# Designing a minibinder against FlaF

Our target is the flagellar biosynthesis regulatory protein FlaF from Hyphomicrobiales, or possibly one domain of it: MRSAAQAYKNVSRQTSSPRELEASLLLQAAARLQAVQENWDSDNGARAKLDDALLYNRKLWSVFVGDMADASHPMPRELRQNFLNIGLFVMNHTVTVMSNPQPERLGSLININREIAAGLLGRA

We start from this 63-residue minibinder: MKKLSKKEKKKLKKELDKIKKFYEEIVRAVLKLDDDNPETRKKLKKATEEQNEEFEKAKKILS

Here is the predicted structure of the unmutated complex.
């Protein structure tokens, strides 16, 4: 199956550094959440799409916080602490949305991903 | 958006268990990175207790 490999190759060509790849993945996760938010009133398949988007975002954050918890990670300690604290929020909020889904509850996850992506791309 | 099948509920319960495990791992990492600061330990203990309540509520909803 070539479609997954094709998508990875396209993203790789658009990013020139690990931080750009990480930012792209965060923005992709945010876009998936936003699509669920925009199509919330669809009864057919909407819940499955919500769960898939939440779990995609949770898995991404699990990888990021796992990297940040590693003592050998090159980022400054303060940034690693910030990522870990945001990770606690993301895990907590994912549980909240899974158990009590409301479209406005996706906003914080979307905003967090966009803000972190901007920071990774060199935003002050 | 309303009903979950029994299969979907079972999947989400497994995902809740994974999230709980990762939450606890992150808590330990935060504390270690903050040099086992007693104030950080106290805050994280309280936060973990609150999170455990949320996990239990979520499990009941998905039962």
């Amino acid at each position: 199956m070539r479609s997954a490999a094709q998508a990875y190759k396209n993203v790789s060509r658009q990013t020139s550094s690990p931080r750009e790849l990480e930012a792209s993945l965060l923005l992709q996760a945010a876009a998936r959440l936003q699509a669920v938010q925009e199509n919330w009133d669809s009864d057919n398949g909407a819940r499955a799409k919500l769960d898939d988007a939440l779990l995609y975002n949770r898995k991404l954050w699990s990888v990021f916080v796992g990297d940040m918890a590693d003592a050998s990670h090159p980022m400054p300690r303060e940034l690693r602490q910030n990522f870990l604290n945001i990770g606690l929020f993301v895990m907590n909020h994912t549980v909240t949305v899974m158990s009590n889904p409301q479209p406005e509850r996706l906003g914080s996850l979307i905003n967090i991903n966009r803000e972190i992506a901007a920071g990774l791309l060199g935003r002050a | 958006m309303k009903k979950l099948s029994k299969k979907e509920k079972k999947k989400l319960k497994k995902e809740l268990d994974k999230i709980k495990k990762f939450y606890e791992e992150i808590v330990r990492a935060v504390l270690k990175l903050d040099d086992d600061n007693p104030e950080t330990r106290k805050k994280l203990k309280k936060a973990t207790e609150e999170q455990n309540e949320e996990f239990e509520k979520a499990k009941k909803i998905l039962s």

The site is mostly helical. FlaF offers a nonpolar stretch that includes Leu84, Leu88, Met91, Val95 and Met98, with charged residues such as Arg47, Asp51, Arg58 and Arg77 around it. The binder lays its first helix along this surface, while its N-terminal loop and second helix reach the edges.

All the structures and binding effects here come from computation, not experiment. Each round makes one change to the working design, the best so far, and the change stays only if predicted binding improves.

## Round 1: valine in place of Ile61

With valine in place of Ile61, in the binder's second helix, predicted binding is essentially unchanged. Both side chains rest against FlaF's Ser99, so isoleucine's extra carbon seems to add little. We keep isoleucine.

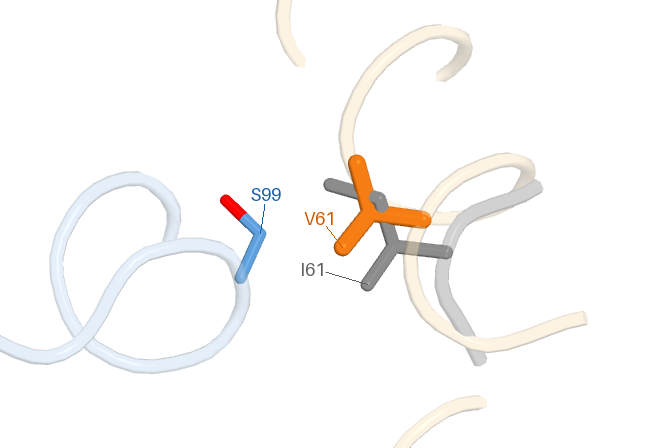
Valine (orange) in place of the binder's Ile61 (gray), beside the target's Ser99 (blue). In every panel, a dashed line is a polar contact in that particular model; the text goes by what most predictions agree on, which may be fewer bonds.

## Round 2: leucine in place of Ile19

Leucine in place of Ile19, in the first helix, is predicted to diminish binding sharply. Isoleucine sits against the target's Arg58, Met91 and Val95. Leucine keeps those neighbors and also reaches Thr94 and Met98, so touching more residues is no guarantee of a better fit. The two are isomers, which suggests that branching near the backbone matters here.

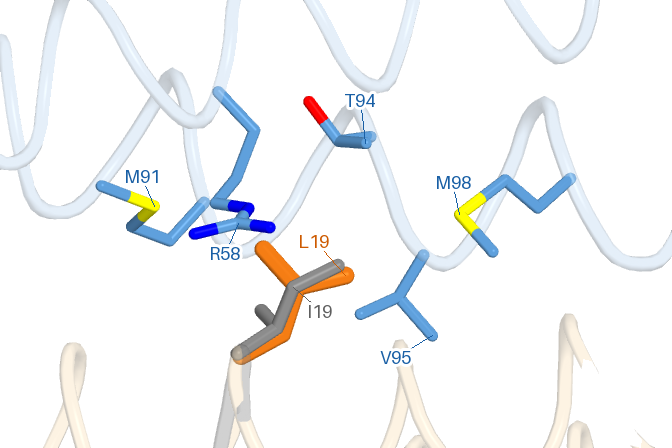
Leucine in place of Ile19, with the target's Arg58, Met91, Thr94, Val95 and Met98.

## Round 3: glutamate in place of Leu16

Put glutamate in place of Leu16, a turn earlier, and the design is expected to be a much weaker binder. Leucine lies against FlaF's Val95 and Met98, whereas the variant cannot be placed reliably on the target. The likely cost is pulling a charge out of water and onto a greasy surface.

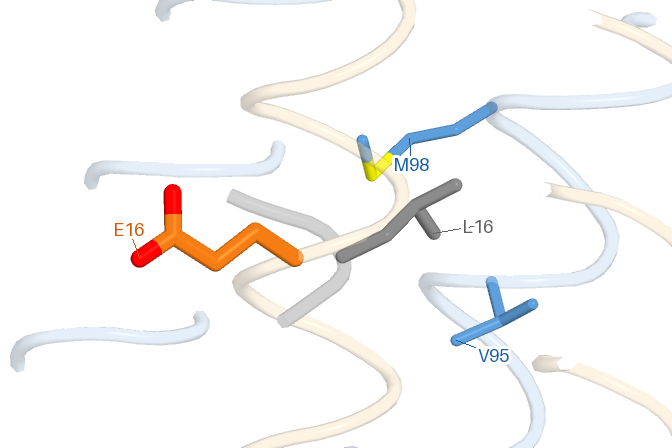
Glutamate in place of Leu16, with the variant laid onto the earlier design's pose beside the target's Val95 and Met98.

## Round 4: valine in place of Ile26

Valine in place of Ile26 is predicted to be very harmful. From the first helix, isoleucine nestles among the target's Val65, Leu84, Gly87, Leu88 and Met91. Valine no longer reaches Gly87 or Met91, and probably leaves this hollow underfilled. The same trimming that was harmless at position 61 is costly here.

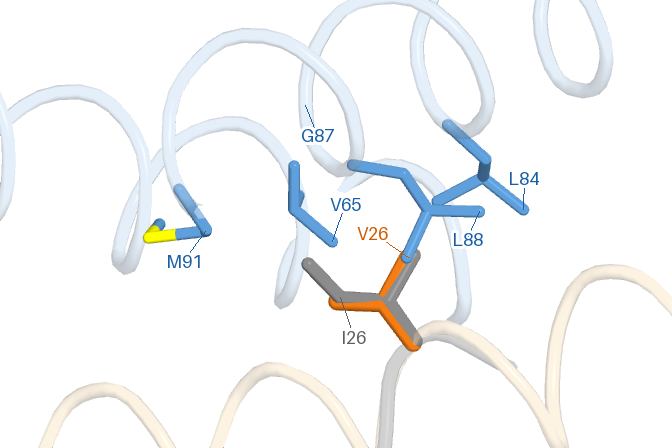
Valine in place of Ile26, among the target's Val65, Leu84, Gly87, Leu88 and Met91.

## Round 5: tryptophan in place of Glu15

With tryptophan in place of Glu15, also in the first helix, predicted binding is greatly reduced. Glutamate leans on FlaF's Leu55 and forms a salt bridge with its Arg58. Tryptophan leaves us without a trustworthy model of the complex. It removes a charge and adds bulk, and this round cannot separate the two.

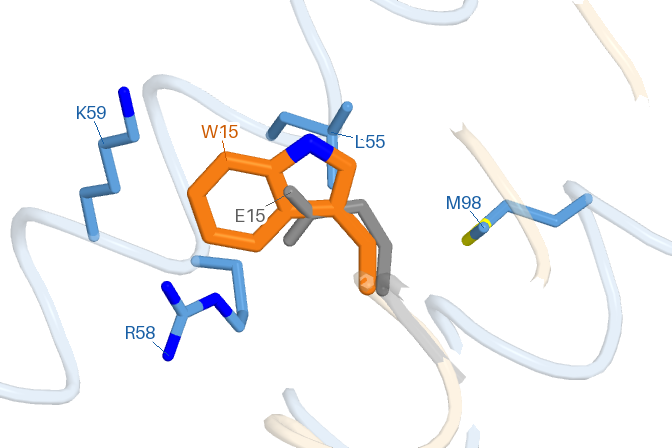
Tryptophan in place of Glu15, near the target's Leu55, Arg58, Lys59 and Met98.

## Round 6: phenylalanine in place of Leu12

Phenylalanine in place of Leu12, early in the first helix, is predicted to diminish binding severely. Both residues touch the target's Asp51 and Met98, so the contacts do not explain the drop. Perhaps a rigid ring fits this space poorly. The starting sequence is still our working design.

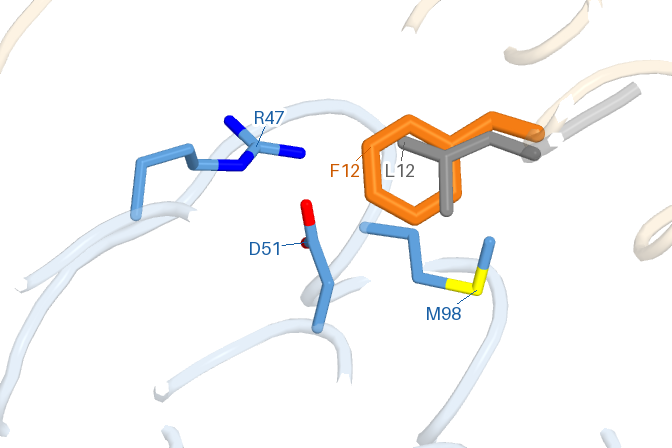
Phenylalanine in place of Leu12, with the target's Arg47, Asp51 and Met98.

## Round 7: glutamate in place of Phe22

Glutamate in place of Phe22, midway along the first helix, is predicted to boost binding. The ring touched only FlaF's Ser62. Glutamate keeps that contact, reaches Met91 and forms a salt bridge with Arg58, while the binder's Tyr23 also gains contact with Met91. A polar side chain plausibly suits this charged border better than an aromatic one. Glu22 joins the working design.

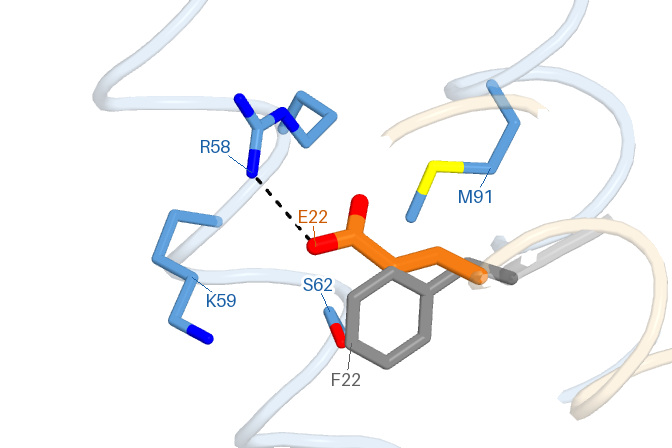
Glutamate in place of Phe22, with the target's Arg58, Lys59, Ser62 and Met91.

## Round 8: phenylalanine in place of Tyr23

Next door, phenylalanine in place of Tyr23 is predicted to be harmful. The ring still lies against the target's Leu88 and Met91, but the binder's Gln51 loses its hydrogen bond to FlaF's Asn92. Tyrosine's hydroxyl may help to organize that polar pairing, so its removal could be felt indirectly. Tyrosine stays.

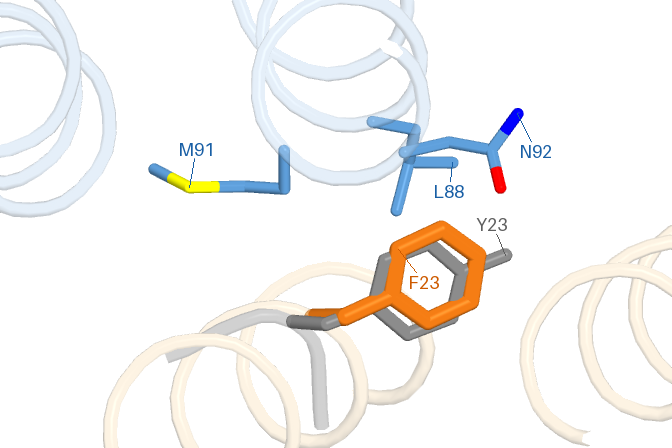
Phenylalanine in place of Tyr23, with the target's Leu88, Met91 and Asn92.

## Round 9: arginine in place of Leu12

Arginine in place of Leu12 is expected to give a weaker binder. It keeps leucine's contact with FlaF's Met98 and forms a salt bridge with Asp51, but brings its positive charge close to Arg47. Elsewhere, the binder's Asp34 gains a hydrogen bond to the target's Gln81, while Glu15 and Glu22 lose touch with the target's Leu55 and Ser62, respectively. Repulsion and extra length may outweigh the gains.

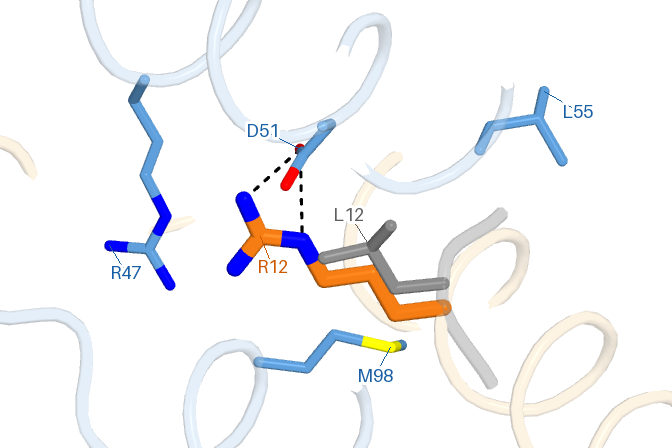
Arginine in place of Leu12, with the target's Arg47, Asp51, Leu55 and Met98.

## Round 10: phenylalanine in place of Leu44

Phenylalanine in place of Leu44, in the second helix, is predicted to be harmless. Leucine only grazes FlaF's Leu88, and the larger ring settles against it. That added contact brings no evident gain, so we keep leucine.

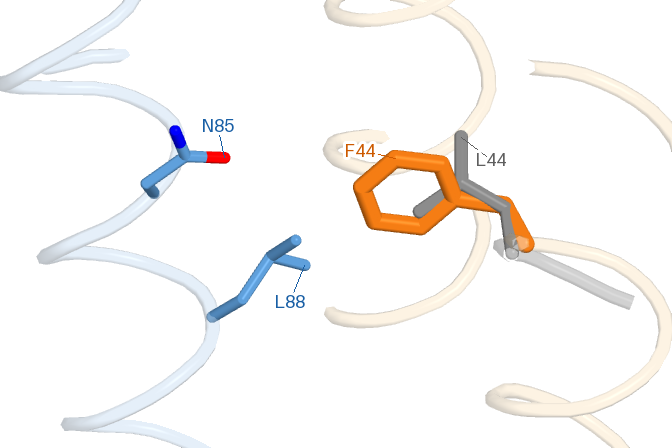
Phenylalanine in place of Leu44, near the target's Asn85 and Leu88.

## Round 11: serine in place of Glu15

With serine in place of Glu15, predicted binding is about the same. Serine still touches the target's Leu55 but gives up the salt bridge to Arg58. That bridge seems dispensable, at least now that the binder's Glu22 also pairs with Arg58. This hints that tryptophan's trouble was its bulk. Glutamate stays.

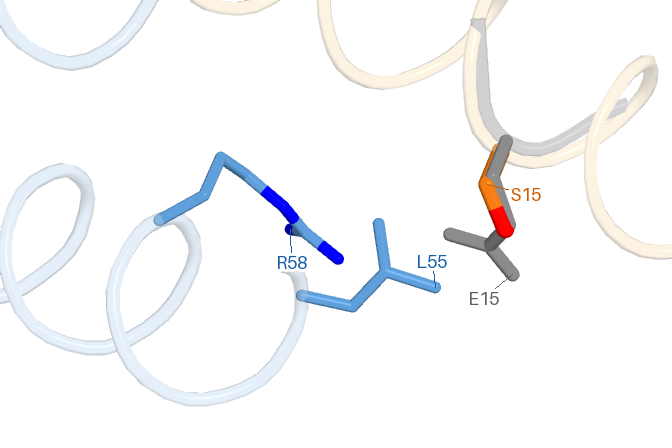
Serine in place of Glu15, with the target's Leu55 and Arg58.

## Round 12: serine in place of Glu22

Serine in place of Glu22 leaves predicted binding effectively unchanged. It trades the salt bridge for a hydrogen bond to FlaF's Arg58, and still touches Met91, though not Ser62. The binder's Glu15 loses its bridge to Arg58 too. So the gain in round 7 may owe more to replacing the ring with something polar than to charge. We keep Glu22.

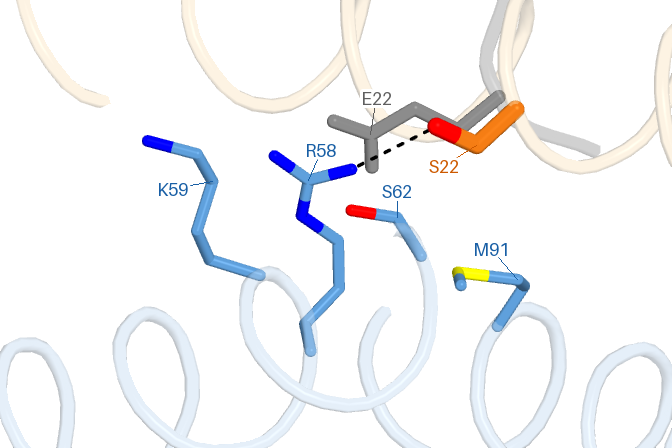
Serine in place of Glu22, with the target's Arg58, Lys59, Ser62 and Met91.

## Round 13: arginine in place of Glu15

Arginine in place of Glu15 is predicted to diminish binding greatly. It touches the target's Leu55 and Met98 but cannot replace the bridge to Arg58. The binder's Glu22 loses close contact with FlaF's Arg58 and Ser62, although its Glu54 gains a hydrogen bond to the target's Thr96. Taken with serine and tryptophan, this suggests that large side chains fit badly here, and a positive charge near Arg58 may add to the cost.

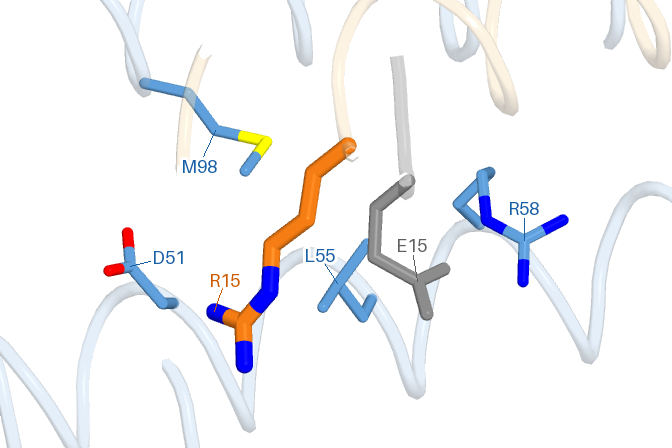
Arginine in place of Glu15, with the target's Asp51, Leu55, Arg58 and Met98.

## Round 14: phenylalanine in place of Gln51

With phenylalanine in place of Gln51, in the second helix, predicted binding is improved. Glutamine made a hydrogen bond to FlaF's Asn92. The ring gives that up, stays against Asn92 and extends to Val95, probably covering more nonpolar surface. The binder's Glu54 also bonds to the target's Thr96, though that same bond did not rescue round 13. We carry Phe51 forward alongside Glu22.

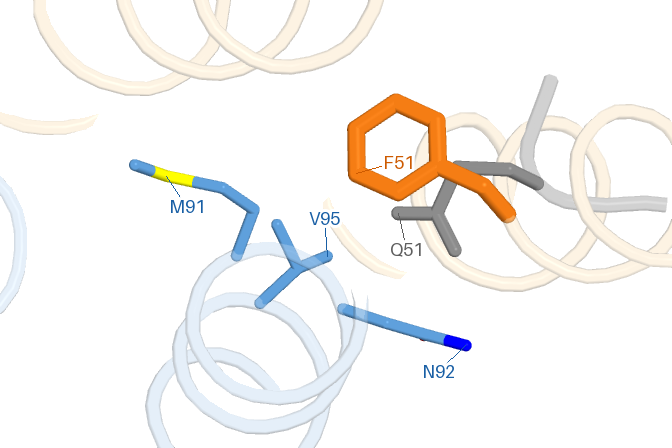
Phenylalanine in place of Gln51, with the target's Met91, Asn92 and Val95.

## Round 15: phenylalanine in place of Met1

Phenylalanine in place of Met1 is expected to make a far weaker binder. From the N-terminal loop, methionine tucks among the target's Trp40, Ala46, Arg47 and Leu50. With the ring, no dependable binding arrangement emerges. A slender, flexible chain may fit where a rigid one cannot.

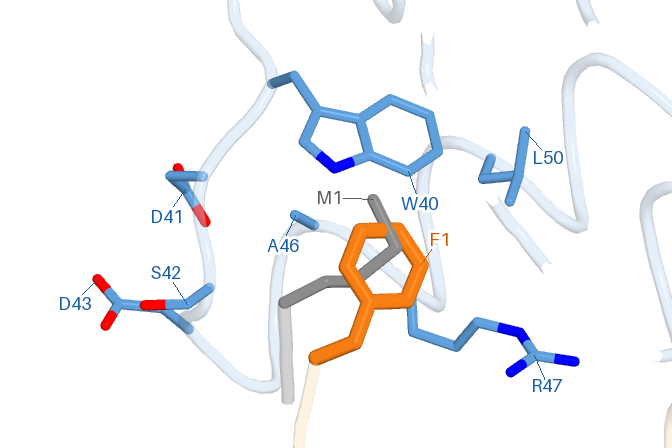
Phenylalanine in place of Met1, near the target's Trp40, Asp41, Ser42, Asp43, Ala46, Arg47 and Leu50.

## Round 16: methionine in place of Leu33

Methionine in place of Leu33, at the end of the first helix, is predicted to be harmless. Like leucine, it touches FlaF's Arg77, Arg80 and Gln81 and makes a backbone hydrogen bond to Arg77. It adds Leu84, but the binder's Ala29 and Lys32 lose contact with the target's Leu84 and Ala69, respectively. The trade appears even, and leucine stays.

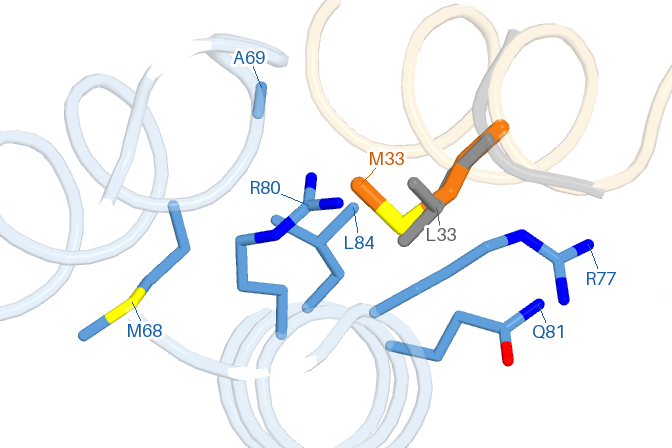
Methionine in place of Leu33, with the target's Met68, Ala69, Arg77, Arg80, Gln81 and Leu84.

## Round 17: phenylalanine in place of Tyr23

With phenylalanine in place of Tyr23, now alongside Phe51, predicted binding is essentially unchanged. Either ring meets the target's Leu88 and Met91. The binder's Phe51 gains contact with Met91, and its Met1 with FlaF's Pro101. Why does this differ from round 8? Plausibly because there is no longer a Gln51 hydrogen bond to lose. We keep tyrosine.

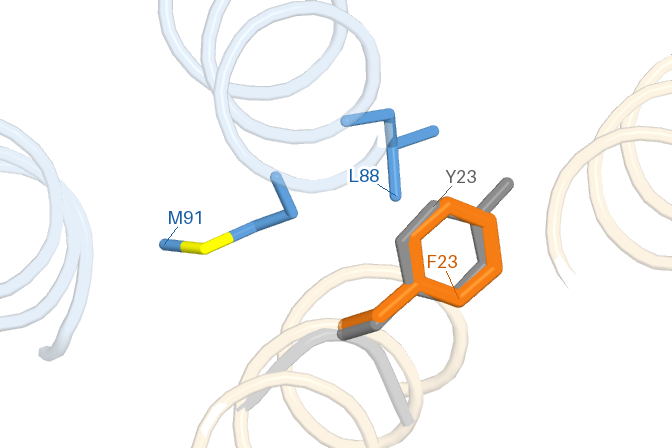
Phenylalanine in place of Tyr23, beside the target's Leu88 and Met91.

## Round 18: valine in place of Leu33

Valine in place of Leu33 makes little difference to predicted binding. Its side chain exchanges FlaF's Arg77 and Arg80 for Ala69 and Leu84, and still touches Gln81. The backbone hydrogen bond to Arg77 survives, which may explain why this position accepts different shapes. Leucine stays.

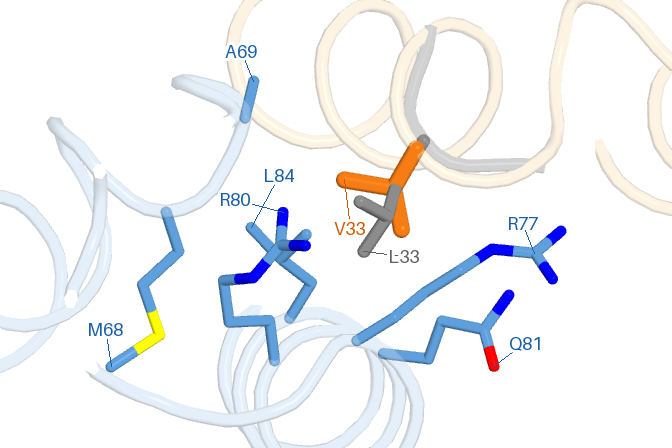
Valine in place of Leu33, with the target's Met68, Ala69, Arg77, Arg80, Gln81 and Leu84.

## The resulting design

The best design has glutamate in place of Phe22 and phenylalanine in place of Gln51: MKKLSKKEKKKLKKELDKIKKEYEEIVRAVLKLDDDNPETRKKLKKATEEFNEEFEKAKKILS

It is expected to be a much stronger binder than the starting design, and its interface is modelled with confidence.

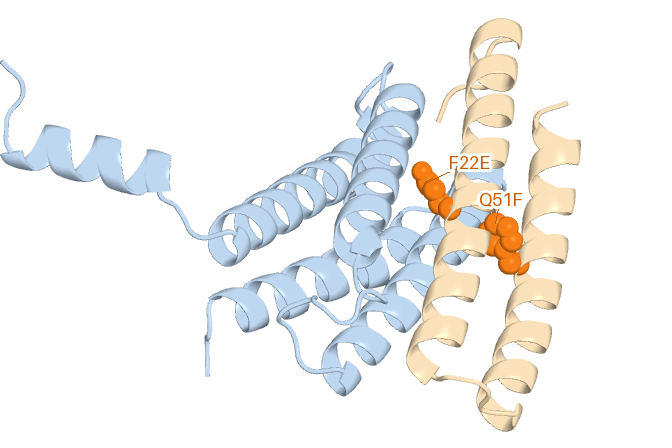
The whole final complex, with the target pale blue, the binder pale orange and the side chains that differ from the start as orange spheres.

## What FlaF wants from a binder

The predictions favor closely fitted, nonpolar side chains at the binder's Met1, Leu12, Leu16, Ile19 and Ile26, which appear to carry the interface. They disfavor phenylalanine at 1 or 12, a charge at 12 or 16, and even modest reshaping, with leucine at 19 or valine at 26.

Near the target's Arg58, they favor glutamate or serine at binder positions 15 and 22, with neither salt bridge appearing essential. Avoid tryptophan or arginine at 15, and phenylalanine at 22.

Against FlaF's Asn92 and Val95, they favor phenylalanine at binder position 51. With that ring present, position 23 accepts tyrosine or phenylalanine, but with Gln51 it prefers tyrosine. Positions 33, 44 and 61 tolerate the nonpolar alternatives tried, with no predicted gain.